# Nanobody changes against a Budvicia aquatica DUF2913 protein

The target was the DUF2913 domain-containing protein from Budvicia aquatica.

Target sequence: MTTSHAPTTQDLAHLAFCALVALRTAMQDGVVTSPLTEHLFLIRWLATAQKQKRFTRRLAVDIQLLLDKGRQQGEKARLKKDLIFLWSSFTGDKTTHSDLYRLAQAIRQLNTQGWENILLGPPNSEPEQQADSVVGPMFYVAKQALTNAFTELGVLIAPISFQIVGDAQAFVATLAEWHINTQVMTISPNKAQVTLVIRSDSIIP

Starting nanobody, numbered sequentially along the chain: EVQLVESGGGVVQPGGSLRLSCVASRIISRQGIMAWYRQTPGNQRDWLATILLGRLTYYADSVKGRFTVSRDNAKNTVYLQMNSLRPEDTALYYCRDGQDDYWGQGTLVTVSS

A model of the two together, with the target as the first chain:
Amino acid sequence: MTTSHAPTTQDLAHLAFCALVALRTAMQDGVVTSPLTEHLFLIRWLATAQKQKRFTRRLAVDIQLLLDKGRQQGEKARLKKDLIFLWSSFTGDKTTHSDLYRLAQAIRQLNTQGWENILLGPPNSEPEQQADSVVGPMFYVAKQALTNAFTELGVLIAPISFQIVGDAQAFVATLAEWHINTQVMTISPNKAQVTLVIRSDSIIP
Amino acid sequence: EVQLVESGGGVVQPGGSLRLSCVASRIISRQGIMAWYRQTPGNQRDWLATILLGRLTYYADSVKGRFTVSRDNAKNTVYLQMNSLRPEDTALYYCRDGQDDYWGQGTLVTVSS
Repeated sequence: MTTSHAPTTQDLAHLAFCALVALRTAMQDGVVTSPLTEHLFLIRWLATAQKQKRFTRRLAVDIQLLLDKGRQQGEKARLKKDLIFLWSSFTGDKTTHSDLYRLAQAIRQLNTQGWENILLGPPNSEPEQQADSVVGPMFYVAKQALTNAFTELGVLIAPISFQIVGDAQAFVATLAEWHINTQVMTISPNKAQVTLVIRSDSIIP
Repeated sequence: EVQLVESGGGVVQPGGSLRLSCVASRIISRQGIMAWYRQTPGNQRDWLATILLGRLTYYADSVKGRFTVSRDNAKNTVYLQMNSLRPEDTALYYCRDGQDDYWGQGTLVTVSS
């Protein structure tokens, strides 16, 4: 038994982690489908954790304050973002070294090298018809593939394939600077598929 | 858009004290979460202290007992009081709102004799 009467950062990080895992499961199960249902889920989860005393009594004030904020502000409280902030702060630099963060940084570096990332955004994207007419370097990926490949904590849990028009070795070298492992399938001299490989020690927390 | 401006850095001798300030461009909610970080060249940013919802404070082991985070709601300011400073505390110091995705330029603290 610890002699501390105040919660430790480890206690609060554990609470935040558990909440975020529960939220991800609810999203995968289709229970959470909107910002409103996300908010209501987190409120209910926190209230249940409080009522059932699922966490050390040292966290009682923390849980109550989060509940008070969420009940007062509704979905404007953005409780998910608070939980991510608390978890990342107390577990070190996990969010700055997450698979998603490293990929984002590699993409920014590729942009400075002249690559065009056509692919992280359009709601009505039609990526296939433009690749054959472009001379400069570019890469694309389906938006839904990105959404499904990462947890809310930025951990890669499914392979993602990028379609490359340009120098695939240069693309891969940049990803390697950010410690991103890939497999490359050459399609033609100017086209390749680059697949992000899941790290073997990335177990769902 | 929230912008946070750090200030109060400077040069101080070992054992000395400094008080850093973090001022927000808009009123920081009493129910907000604010934190301090520091970064040395070639390293990632390290978390130092958090003030949760204006009431609860948490500290990294490396600074516990020497640093104190506090908030002045009237001035819309979060402070980091740093005492018993050591050369290893030399770093660029940042504050952060938990709802903000961007980092400012920070304020430099140099501890040297």

Nothing was measured in a lab, so every structure here was predicted and every outcome was judged from the computed interface.

## The CDR loops around target Phe85 and Phe90

The first mutant changed the binder's threonine 50 to asparagine, arginine 96 to glutamine and glycine 98 to serine. Thr50 had rested against target Phe90 and Arg96 against target Phe85, while Gly98 only grazed target Lys81 and Phe85. The mutant scored below the starting design, which remained the incumbent.

Asn50 and Gln96 kept the same partners, and Ser98 met target Phe85 and hydrogen-bonded to target Asp82. However, binder Gln31 and Tyr37 lost their packing against target Lys69 and Phe85, respectively, which may have outweighed the gain.

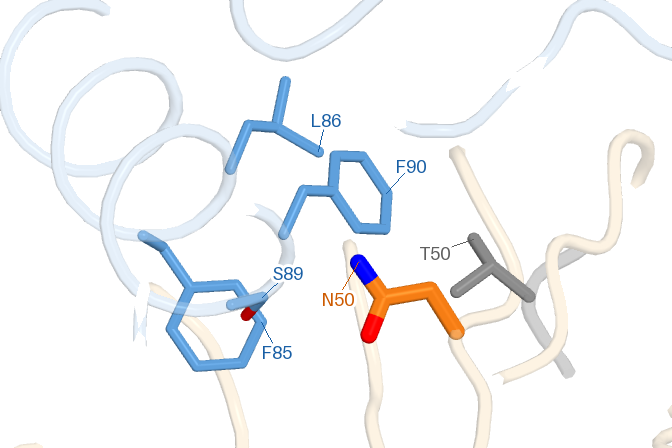
Threonine 50 to asparagine, with the old side chain gray, the new one orange, and target Phe85, Leu86, Ser89 and Phe90 blue. Dashes in these pictures mark polar contacts in a single prediction; the text follows the consensus of the predictions, so the two can differ.

Next came glutamine 31 to serine, glycine 98 to alanine and glutamine 99 to aspartate. Gln31 had hydrogen-bonded with target Lys69, Gln72 and Gln73, and Gln99, beside the barely engaged Gly98, with target Ala77, Arg78 and Asp82. The modelled interface deteriorated.

Ser31 kept only the bond to Gln73, and Ala98 lay against target Asp82 and Phe85. Asp99 formed a salt bridge with Arg78 but sat near Asp82, so charge repulsion may have added to the cost of the lost bonds.

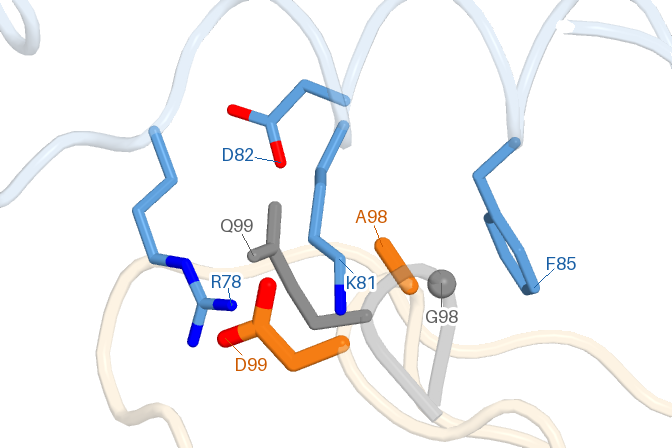
Glutamine 99 to aspartate and glycine 98 to alanine near target Arg78 and Asp82, with the old binder overlaid on the new pose.

Serine 29 to alanine was paired with isoleucine 33 to tryptophan. Ser29 had brushed target Gln73, whereas Ile33 nestled against target Asp82, Phe85 and Leu86. This mutant was expected to be a much weaker binder. It could not be placed reliably on the target, perhaps because an indole was too large for the isoleucine's space.

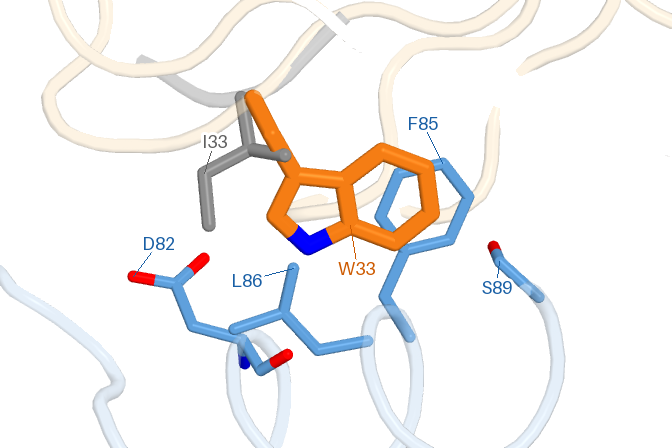
Isoleucine 33 to tryptophan, overlaid on the earlier pose beside target Asp82, Phe85 and Leu86.

In CDR3, glutamine 99 to asparagine shortened the side chain reaching target Arg78 and Asp82, and aspartate 101 to serine replaced the salt-bridge partner of target Lys81. The pair scored far below the incumbent. No trustworthy complex emerged, but reduced reach and the missing charge could both have loosened this polar patch.

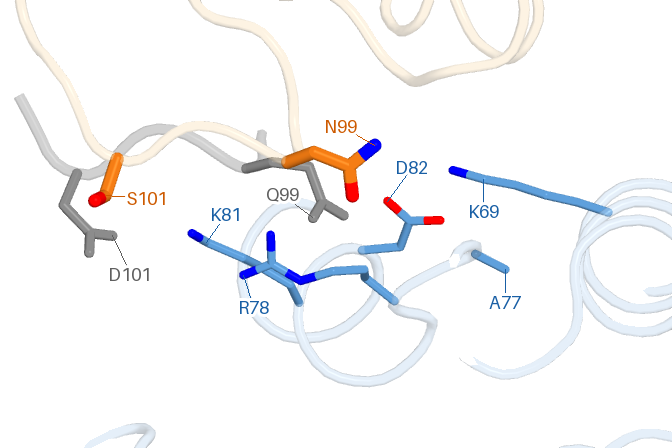
Glutamine 99 to asparagine and aspartate 101 to serine, with target Arg78, Lys81 and Asp82.

## CDR2 and the surface around target Asp62

Another mutant combined leucine 52 to glycine, tyrosine 58 to alanine and arginine 96 to serine. Leu52 had touched target Leu86, and Arg96 target Phe85. Binder Tyr58 had lain against target Pro7, Thr9, Leu12 and Phe90 while hydrogen-bonding to Asp62. The combination was computed to be unfavorable.

Ala58 retained only Phe90, Gly52 hardly reached the target, and Ser96 had no stable partner. The binder shifted, and its Thr50 replaced its Tyr37 in bonding to target Ser89. The rearrangement apparently could not make up for so much lost side-chain surface.

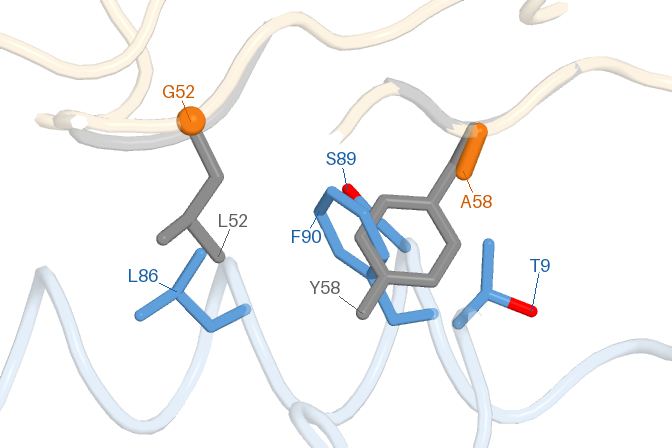
Tyrosine 58 to alanine and leucine 52 to glycine near target Leu86 and Phe90, with the old binder overlaid on the new pose.

Threonine 50 to methionine and tyrosine 58 to arginine altered two neighbors of target Phe90, alongside glutamine 99 to tryptophan next to target Arg78. The modelled interface deteriorated sharply, leaving the binding geometry uncertain. Plausible causes included a charge among nonpolar residues and crowding by the larger side chains.

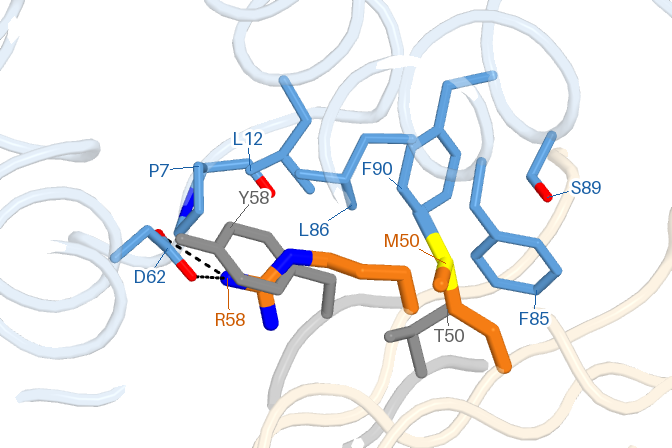
Tyrosine 58 to arginine and threonine 50 to methionine, with target Leu12, Asp62 and Phe90.

Arginine 55 to serine, at a contact with target Leu65, was tried with tyrosine 58 to threonine, beside target Asp62 and Phe90. This mutant scored well below the incumbent and had no dependable placement. Threonine kept a hydroxyl but was probably too short to stand in for tyrosine.

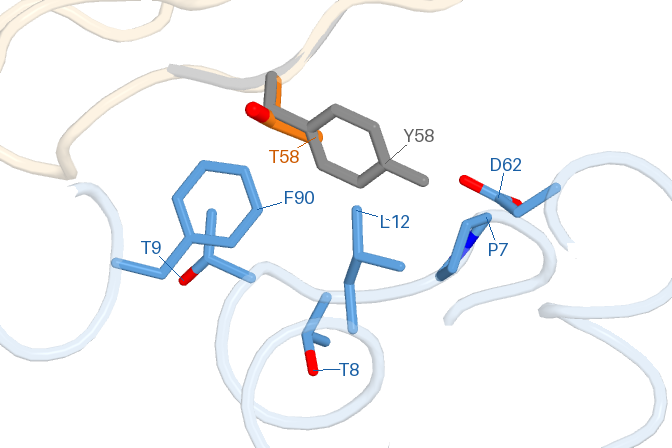
Tyrosine 58 to threonine, overlaid on the earlier pose near target Pro7, Leu12, Asp62 and Phe90.

Isoleucine 33 to arginine and arginine 96 to methionine replaced two partners of target Phe85, while tyrosine 58 to methionine replaced the ring against target Phe90. The result was computed to be strongly unfavorable.

In a shifted pose, Arg33 formed a salt bridge with target Asp82 but also approached the positive Lys81. Met58 moved to target Phe85 and Ser89, Met96 found no lasting contact, and binder Ala35 left Phe85. The new ion pair seemed a poor trade for the original packing.

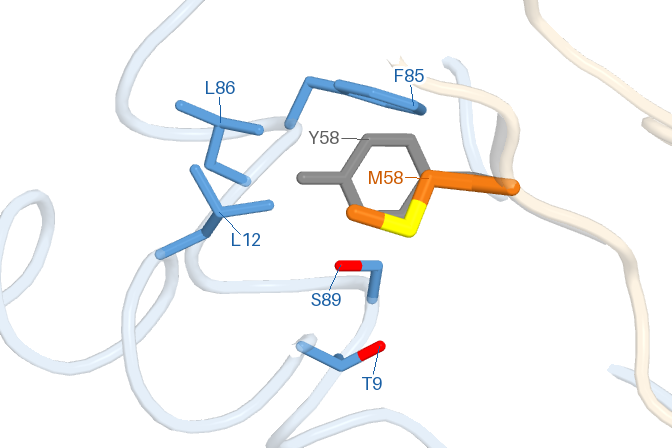
Tyrosine 58 to methionine near target Phe85 and Ser89, with the old binder overlaid on the new pose.

## The polar rim and the contacts near target Leu86

Glutamine 31 to histidine and glutamine 99 to lysine exchanged the amides that had bonded to target Gln72 and Gln73 and to target Arg78 and Asp82, respectively. A far weaker binder was expected. Its contacts could not be assigned, although Lys99 might have been repelled by target Arg78 and Lys81.

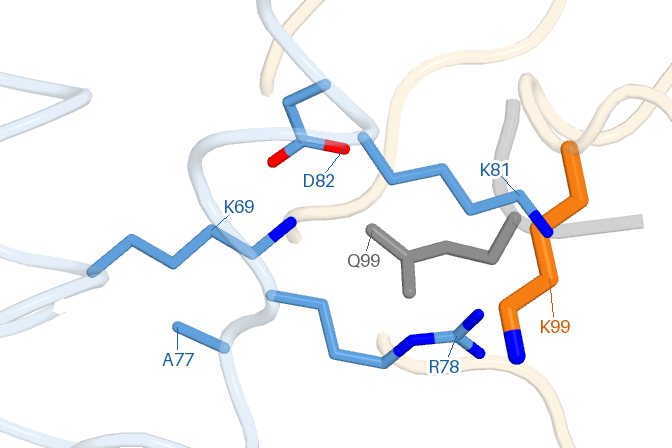
Glutamine 99 to lysine, overlaid on the earlier pose beside target Arg78, Lys81 and Asp82.

Serine 29 to histidine, at the glancing contact with target Gln73, accompanied another try of glutamine 99 to tryptophan beside target Arg78. The mutant scored far below the incumbent, without a settled pose. Every mutant replacing Gln99 had fared worse, suggesting that its flexible, neutral amide suited this mixed-charge patch, though it never changed alone.

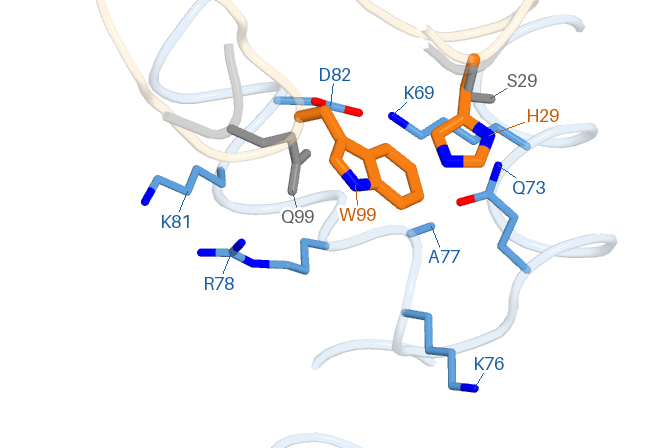
Glutamine 99 to tryptophan and serine 29 to histidine, overlaid on the earlier pose near target Gln73, Arg78 and Asp82.

Leucine 52 to lysine and tyrosine 58 to valine changed the residues lying against target Leu86 and Phe90. The modelled interface deteriorated greatly, and the binder's position was unclear. Lysine probably matched the nonpolar surface poorly, and valine offered neither a ring nor a hydroxyl.

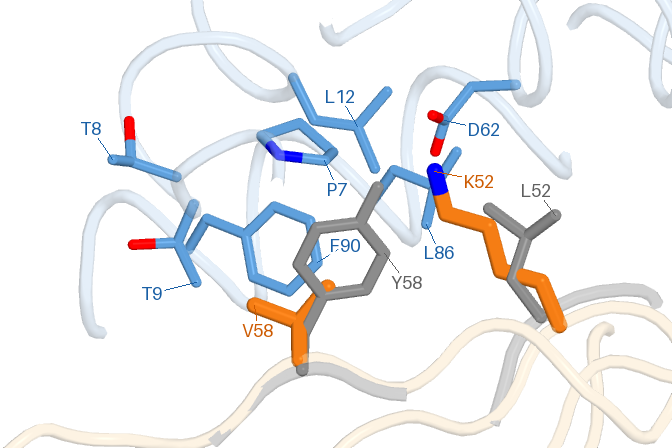
Tyrosine 58 to valine and leucine 52 to lysine, overlaid on the earlier pose near target Asp62, Leu86 and Phe90.

Serine 29 to lysine and leucine 52 to arginine put positive charges where the binder had skimmed target Gln73 and leaned on target Leu86. These changes were computed to be highly unfavorable. With no reliable structure the cause stayed open, but the result again fitted a preference for a hydrophobic residue at binder position 52.

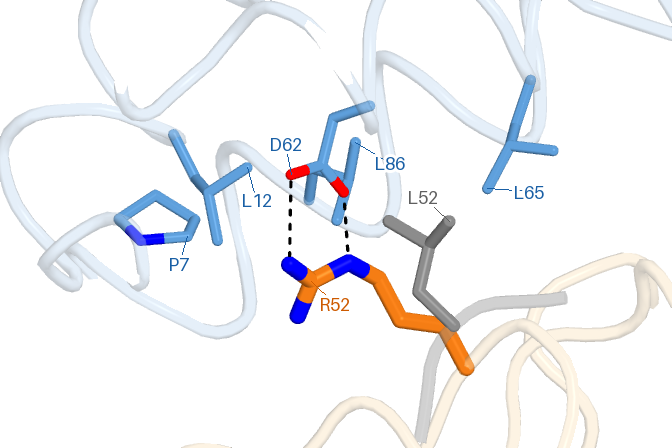
Leucine 52 to arginine, with target Asp62, Leu65 and Leu86.

Serine 29 to leucine and glycine 98 to serine changed two lightly engaged residues, one near target Gln73 and the other near target Lys81 and Phe85. The modelled interface improved, and both changes were carried forward in a new incumbent.

Ser98 hydrogen-bonded to target Asp82 and fitted against it and Phe85, while Leu29 had no persistent contact. Binder Leu52 gained target Leu65, although binder Gln31 lost target Lys69 and Gln72. Ser98 offered the more visible explanation, but it had also appeared in the unfavorable first mutant, and an indirect contribution from Leu29 remained possible.

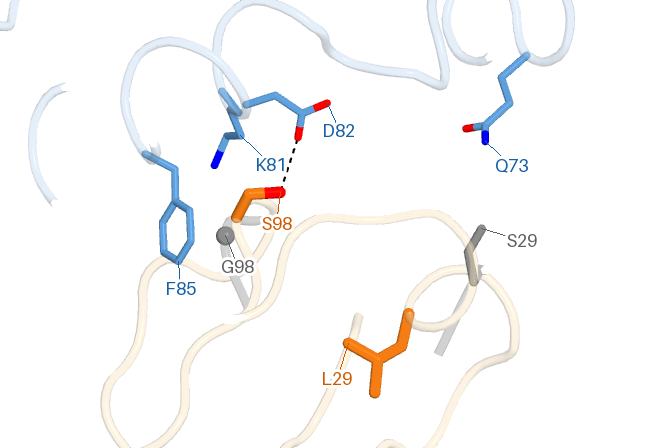
Glycine 98 to serine and serine 29 to leucine, with target Gln73, Lys81, Asp82 and Phe85.

## The aromatic center and the flanking aspartates

On that background came alanine 35 to tyrosine, threonine 50 to alanine and tyrosine 58 to isoleucine. Ala35 had touched target Phe85 and the other two target Phe90, with Tyr58 still bonded to target Asp62. The mutant scored far below the new incumbent and gave no credible arrangement. Crowding at Phe85, a gap at Phe90, or both could have been responsible.

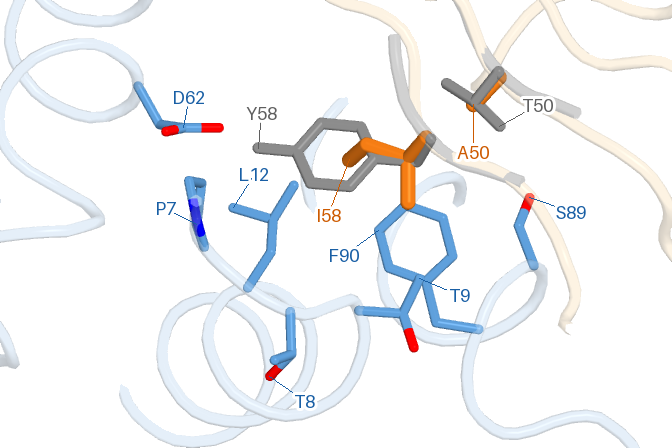
Tyrosine 58 to isoleucine and threonine 50 to alanine, overlaid on the earlier pose near target Asp62, Ser89 and Phe90.

Leucine 52 to isoleucine, leucine 56 to arginine and aspartate 97 to isoleucine were tried together. Leu52 had contacted target Leu65 and Leu86, Leu56 had covered target Val61, Asp62 and Leu65, and Asp97 had scarcely met target Phe85. This mutant scored above the incumbent and replaced it, with all three changes kept.

Arg56 formed a salt bridge with target Asp62, hydrogen-bonded to the backbone of target Arg58 and lay along target Pro7 and Val61. Ile52 kept Leu86, Ile97 stayed marginal, and binder Gln31 regained its backbone bond to target Lys69. Arginine's nonpolar stem and charged tip plausibly suited an aspartate with hydrophobic neighbors, though its effect was not isolated.

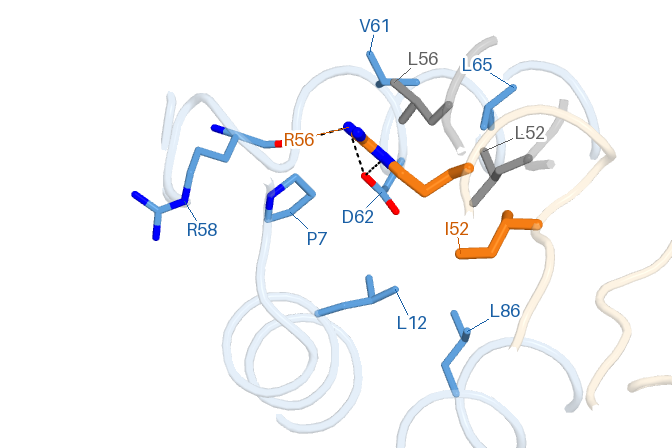
Leucine 56 to arginine and leucine 52 to isoleucine, with target Arg58, Val61, Asp62 and Leu86.

Glutamine 31 to serine, arginine 56 to valine and serine 98 to valine changed residues bonded to target Lys69, Asp62 and Asp82, respectively. The mutant was expected to bind much more weakly, and its pose was unresolved. Neither valine side chain could bond to an aspartate, which likely contributed.

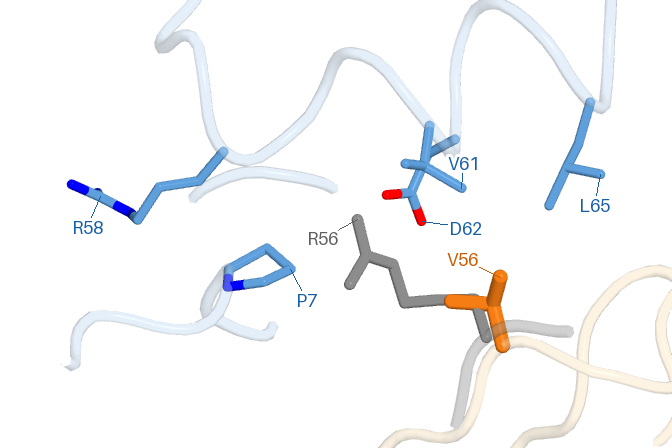
Arginine 56 to valine, overlaid on the earlier pose beside target Arg58, Val61 and Asp62.

Isoleucine 33 to leucine and serine 98 to lysine altered two residues that had both rested against target Asp82 and Phe85. The modelled interface deteriorated severely, so the incumbent stayed. No clear pose was found. Although lysine complemented Asp82 in charge, it may have been too long, or leucine's different branching may have spoiled the fit.

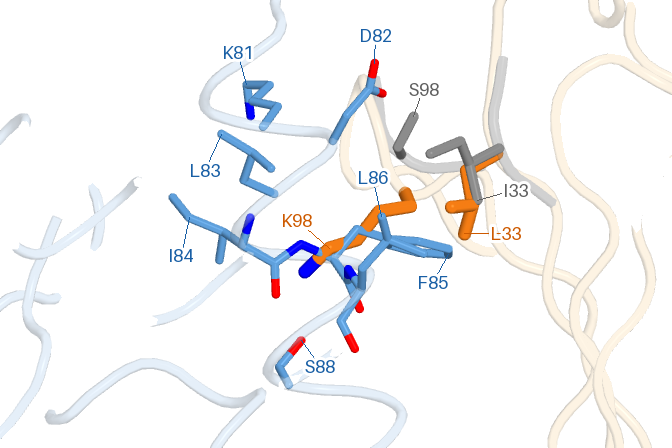
Serine 98 to lysine and isoleucine 33 to leucine, overlaid on the earlier pose near target Lys81, Asp82 and Phe85.

## The whole interface

The best design carried Leu29, Ile52, Arg56, Ile97 and Ser98. It scored far above the start, with a confidently predicted interface.

Final sequence: EVQLVESGGGVVQPGGSLRLSCVASRIILRQGIMAWYRQTPGNQRDWLATIILGRRTYYADSVKGRFTVSRDNAKNTVYLQMNSLRPEDTALYYCRISQDDYWGQGTLVTVSS

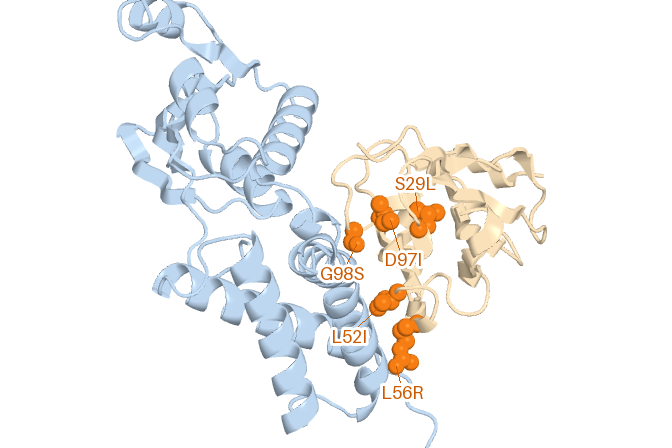
The final complex, with the target pale blue, the binder pale orange and side chains that differ from the start as orange spheres.

The predictions favored close, largely nonpolar packing over target Phe85, Leu86 and Phe90, supplied by binder Ile33, Ala35, Trp47, Thr50, Arg96 and an aliphatic residue at 52. Binder Tyr58 appeared especially valuable, linking the target's N-terminal segment to Phe90 and Asp62.

Around that center, they favored polar partners of matching size: binder Arg56 for target Asp62, a small Ser98 for target Asp82, and Asp101 for target Lys81. Mutants scored lower when they replaced binder Tyr58 or Ile33, put a charge or glycine at 52, or put valine or lysine at 98. Keeping Gln99 also looked prudent, although it was not among the final design's main contacts. Because changes always came in groups, each of these preferences remained an inference.